# Fitting a minibinder to the helical face of a leucine-rich repeat protein

How can a small protein cover a surface on which aromatic rings and short apolar side chains lie among charges? Burying the apolar groups is favorable, but any charge stripped of water needs a new partner. That was the problem posed by a largely helical site on a leucine-rich repeat protein from Rubripirellula lacrimiformis, present here as two copies. All structures and binding outcomes below were predicted by computation, and none was measured.

The target sequence, possibly one domain of the protein: MNKSQRLRYLASAIEGSGAKANDAYGIDAHESQLADRHVVALAGWADLQFLIANFSRITNFSLPLICEFGRLTDLAIGGTRITDSAIRSAKFPDSITHLSLSDIPLTESSVENIR

The starting minibinder, 63 residues long: SMTIEEAAREILEEILEDEPDPEIREWVTEAAMIFAAFSEESPEELREFIEKLLPKLEEIKAQ

At the outset, binder helix 2 laid W27 against target R37, V40 and F61, and placed I34 and F38 around target Y9 and W45. Binder helix 3 brought K56, L57 and I60 to the region around target L65. Each mutant was made from, and compared with, the best design so far, called the incumbent.

## Along the binder's helices

The first mutant, carrying I15->V and F35->K, was predicted to be affinity-enhancing. Position 15, in helix 1, made no steady target contact with either side chain. In helix 2, F35 had rested on target G44, whereas K35 lay against target Y9, plausibly using the lysine's long hydrocarbon stem. The binder shifted, bringing its W27 to target D36, its A31 from target A41 to V40, and its I34 from target G44 to S12. Neither swap could be credited alone, and both were carried forward.

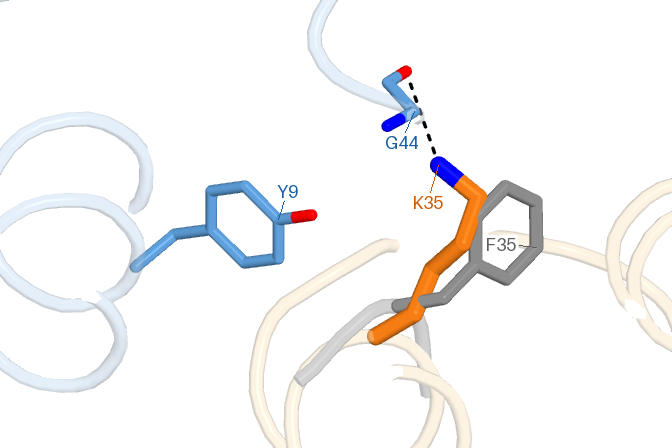
F35->K beside target Y9 and G44, with the old binder laid onto the new pose, the old side chain gray, the new one orange and target residues blue. Here and below, any dashes link polar atoms that lie close in one sampled model; a bond that most other predictions lack is treated as absent in the text.

I34->Y pushed predicted binding sharply downward. The isoleucine had sat against target Y9 and S12. Tyrosine kept both, reached target A13 and A41, and hydrogen-bonded to the backbone of S12. Those added contacts did not explain the loss, although the ring may have been an awkward fit.

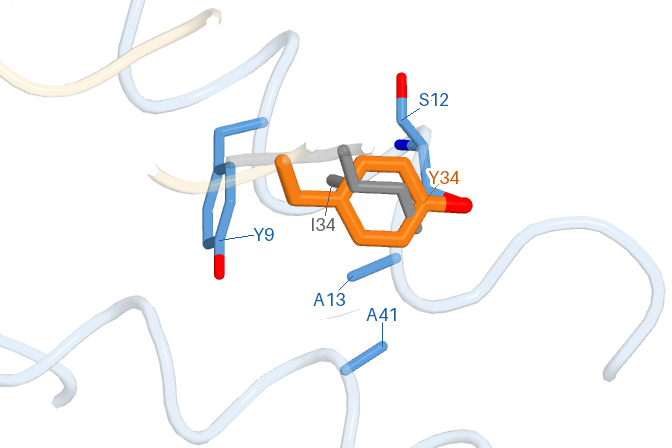
I34->Y among target Y9, S12, A13 and A41.

Introducing K56->R in helix 3 gave essentially no shift in modelled binding. Lysine and arginine each formed a salt bridge with target E68, suggesting that either positive group served. The incumbent kept its lysine.

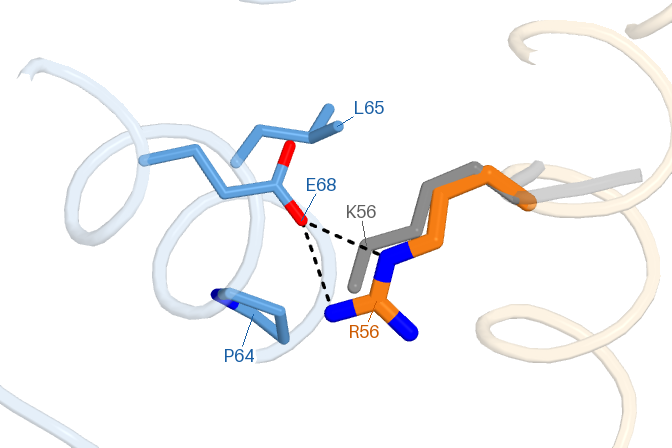
K56->R with target P64, L65 and E68.

## The central face of helix 2 and its neighbor on helix 3

With A31->Y, the binder was predicted to underperform the incumbent by a wide margin. Alanine had tucked its methyl group against target V40. Tyrosine instead met target R37 and A41, hydrogen-bonding to R37, and the binder moved so that its W27 lost target D36, V40 and F61. A small residue here probably let the helix lie close to the target.

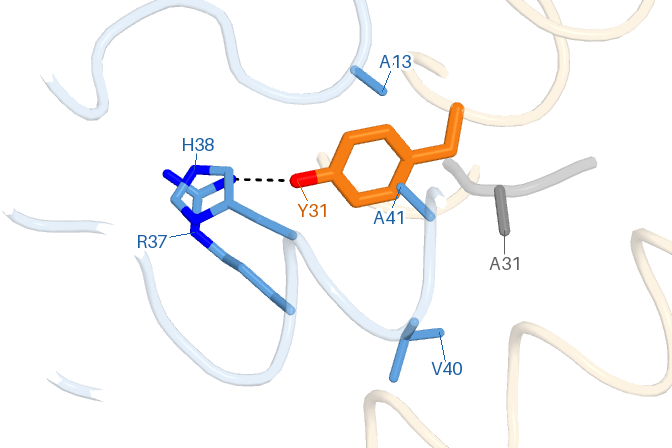
A31->Y with target A13, R37, H38, V40 and A41.

Once I34->T was introduced, the computed interaction weakened. Threonine retained target Y9 but gave up S12. It branches like isoleucine, yet is shorter and more polar, so it likely covered this patch less well.

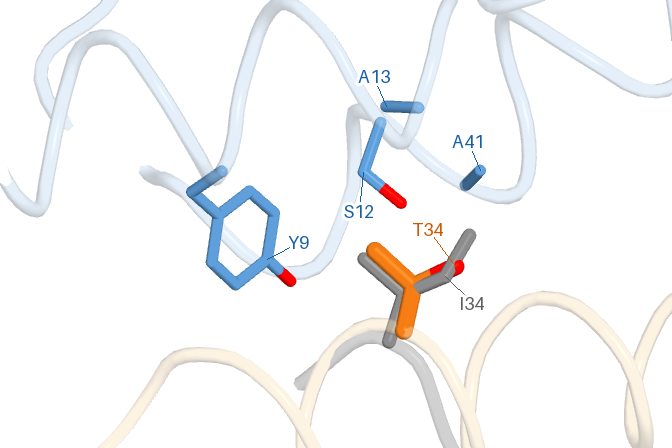
I34->T near target Y9, S12, A13 and A41.

Together, W27->Y and L57->V seemed to diminish predicted affinity. Tryptophan had spanned target D36, R37, V40 and F61, while tyrosine held only R37. On helix 3, leucine had touched target V40, F61 and L65, while valine held only V40. The pose shifted too. Both smaller residues lost reach, and the cost could not be divided between them.

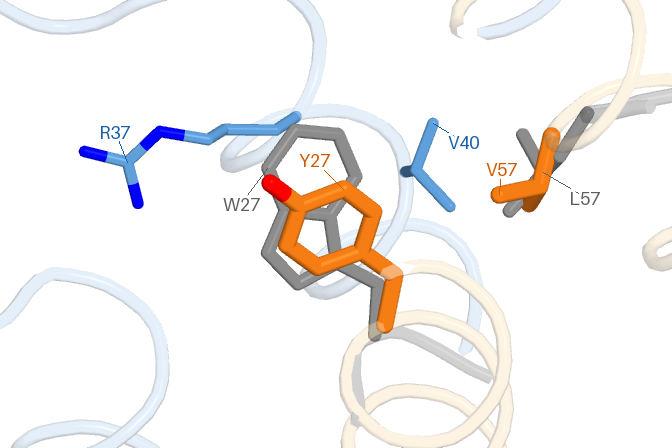
W27->Y and L57->V with target R37 and V40, the old binder superimposed on the new pose.

## The binder's loop and the helices flanking it

Mutant E40->M was computed to be affinity-lowering. The loop glutamate had only grazed target M1 and Q5, and methionine found no steady partner. The binder nevertheless moved, losing the contacts of its W27 with target D36 and its I34 with target S12. A charged residue may have suited this peripheral position, but such faint contacts left the cause unclear.

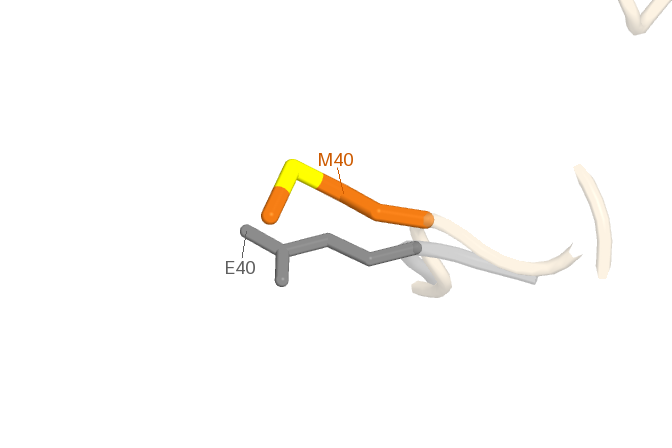
E40->M with the old binder laid onto the new pose and no target residue near enough to draw.

I34->W drove expected binding steeply downward. Where isoleucine had fitted against target Y9 and S12, the tryptophan mutant yielded no reliable pose from which to read contacts. Taken with the tyrosine result, this suggested that position 34 could not readily accommodate a large ring.

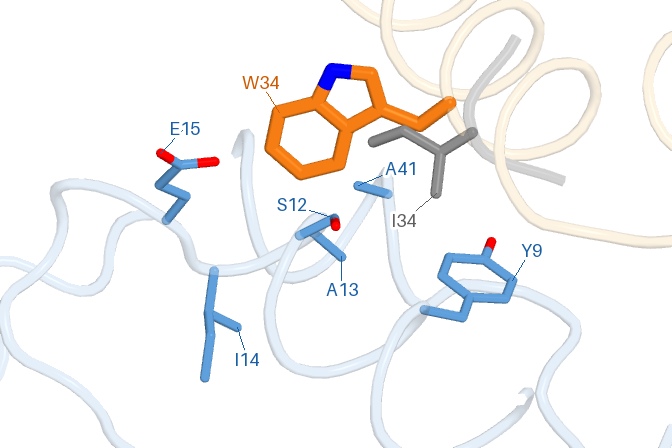
I34->W with target Y9, S12, A13, I14, E15 and A41.

Introducing I60->V in helix 3 brought a decline in predicted binding. Isoleucine had covered target F61, P64 and L65, and valine, one carbon smaller, no longer reached L65. Binder K56 picked up a contact with that leucine, apparently without making up for the lost apolar packing.

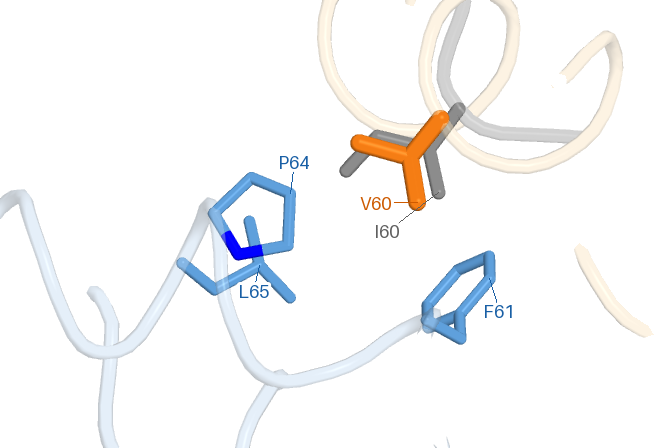
I60->V against target F61, P64 and L65.

The F49->R mutant fell far behind the incumbent in modelled binding. At this helix 3 position, both side chains merely brushed target A43 and G44. The pose changed, however: binder K35 gained hydrogen bonds to the backbone of target V40 and A41, while binder W27 lost target D36, V40 and F61. The phenylalanine may therefore have mattered for the binder's own packing or orientation.

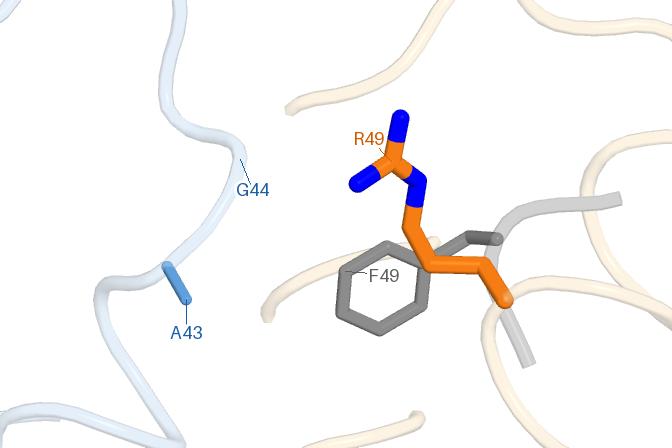
F49->R beside target A43 and G44.

Once W27->D was in place, the predicted interaction weakened greatly. The broad indole had lain across target D36, R37, V40 and F61, whereas aspartate scarcely reached R37 and V40. Binder I34 also lost target S12. Any attraction to the nearby arginine was apparently a poor substitute for the ring's surface.

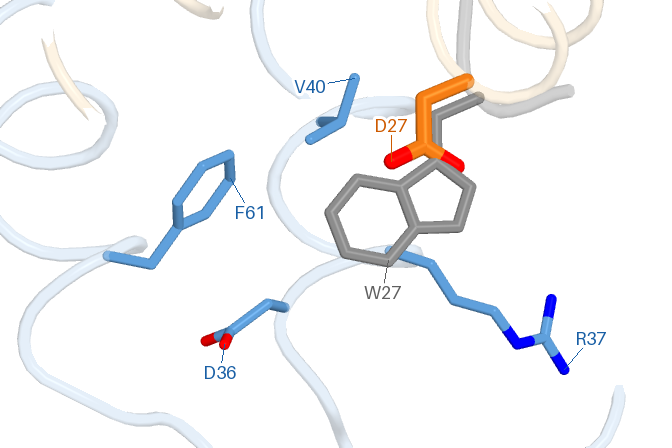
W27->D with target D36, R37, V40 and F61.

S39->D appeared to reduce computed affinity. The loop serine had made glancing contact with target M1, and aspartate made no steady contact. This small difference did not explain the result, though the new charge might have disturbed the loop.

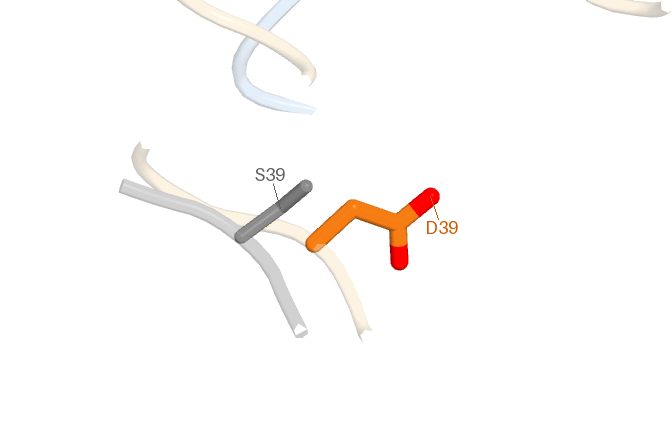
S39->D with the old binder overlaid on the new pose and no target residue within drawing range.

## Helix 3 opposite target V40, F61 and L65

Mutant L57->E was predicted to be strongly affinity-lowering. Leucine had bridged the apolar side chains of target V40, F61 and L65, but with glutamate the binder could not be placed with confidence. The likely obstacle was the cost of burying a charge among hydrocarbons.

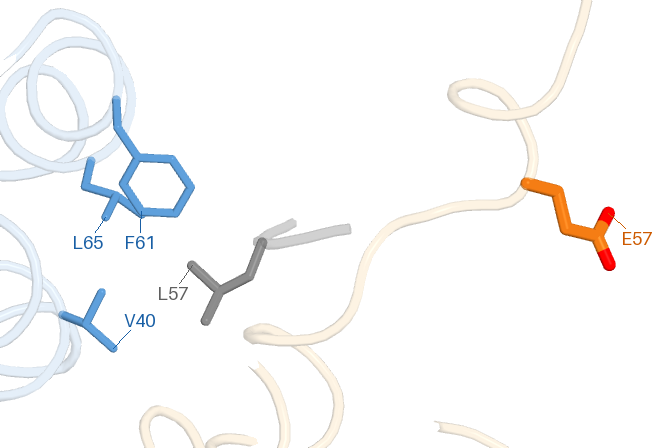
L57->E laid onto the earlier design's pose, with target V40, F61 and L65.

L57->I moved modelled binding downward. Isoleucine kept only target V40, and in the shifted pose binder W27 lost target D36, V40 and F61. Isoleucine matches leucine in size but, like valine, branches next to the backbone. Shape thus appeared to matter here alongside hydrophobicity.

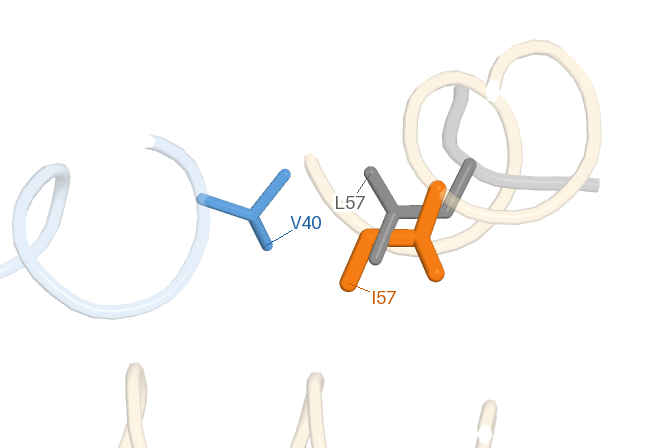
L57->I beside target V40, with the old binder laid onto the new pose.

Introducing L57->P produced a large decline in expected binding. Leucine's seat on target V40, F61 and L65 gave way to an uncertain placement of the whole binder. Proline has little reach and lacks the backbone hydrogen used in helical bonding, so it may have disrupted both the contact and helix 3.

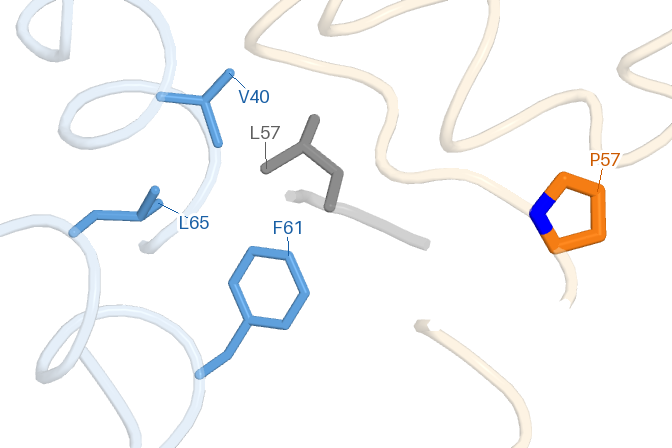
L57->P superimposed on the earlier design's pose, with target V40, F61 and L65.

## The two ends of helix 2

With F38->Y, the binder outperformed the incumbent in predicted binding. Both rings lay against target R8, Y9 and S12, so the contacts did not account for the gain. Tyrosine's hydroxyl may have suited these partly polar surroundings while the ring preserved the packing. This mutant became the incumbent.

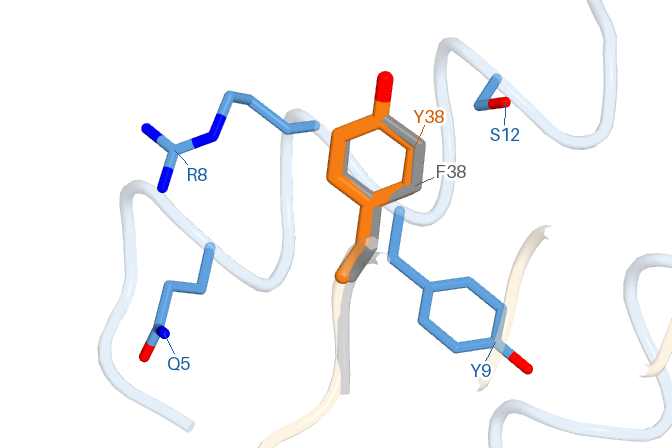
F38->Y among target Q5, R8, Y9 and S12.

Once A37->K was added, the computed interaction strengthened. Neither the incumbent's alanine nor the new lysine touched the target steadily. An indirect effect, perhaps through the charge of this acidic binder, was possible but unproven. The swap was carried forward.

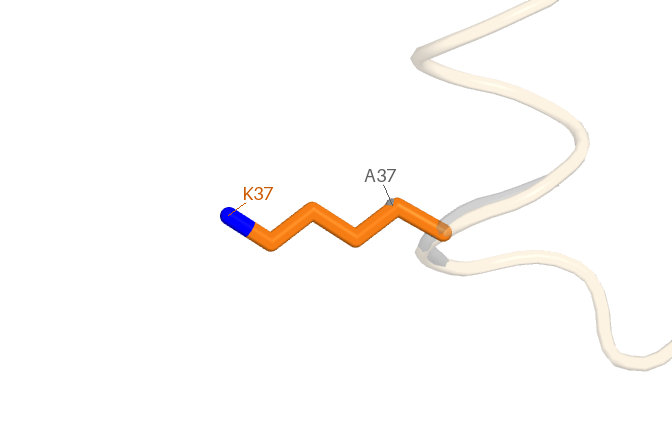
A37->K, with no target residue close enough to be shown.

W27->F seemed to diminish predicted affinity severely. Phenylalanine kept target V40 and F61 and reached L65, but let go of D36 and R37. The binder moved, and its I34 left target Y9 and S12. Aromatic character alone was apparently insufficient, and the larger indole probably helped hold the pose.

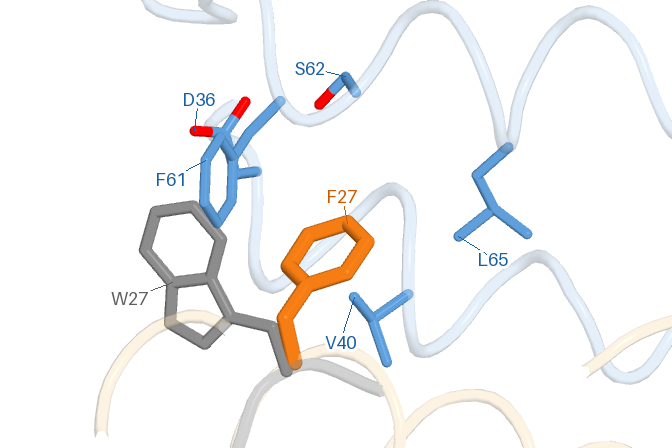
W27->F with target D36, V40, F61, S62 and L65, the old binder laid onto the new pose.

## The whole interface

The best design combined I15->V, F35->K, F38->Y and A37->K. It was predicted to bind far better than the starting design, with a confidently modelled interface.

Its sequence: SMTIEEAAREILEEVLEDEPDPEIREWVTEAAMIKAKYSEESPEELREFIEKLLPKLEEIKAQ

Polar contacts accompanied the apolar packing in this model. Binder E30 and K56 formed salt bridges with target R37 and E68, respectively. Binder K35 hydrogen-bonded to the backbone of target G44, and binder E40 to target Q5.

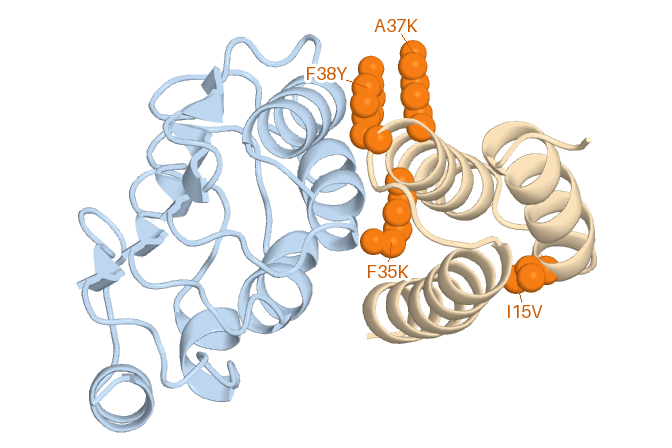
The whole final complex, with the target pale blue, the binder pale orange and side chains that differ from the start as orange spheres.

For this target, the predictions favored closely fitted apolar side chains on the binder: tryptophan at 27 across target D36, R37, V40 and F61; leucine at 57 on target V40, F61 and L65; and isoleucine at 60 on target F61, P64 and L65. They also favored a small alanine at 31, and isoleucine at 34 and tyrosine at 38 against target Y9 and S12. Around that core, they preferred lysine at 37, phenylalanine at 49 and the loop's original S39 and E40, and accepted lysine or arginine at 56. Lysine at 35 was supported only together with valine at 15.

They disfavored large rings at binder positions 31 and 34, smaller residues at 27, 34 and 60, and the charges tried at 27, 49 and 57, as well as proline or branching next to the backbone at 57.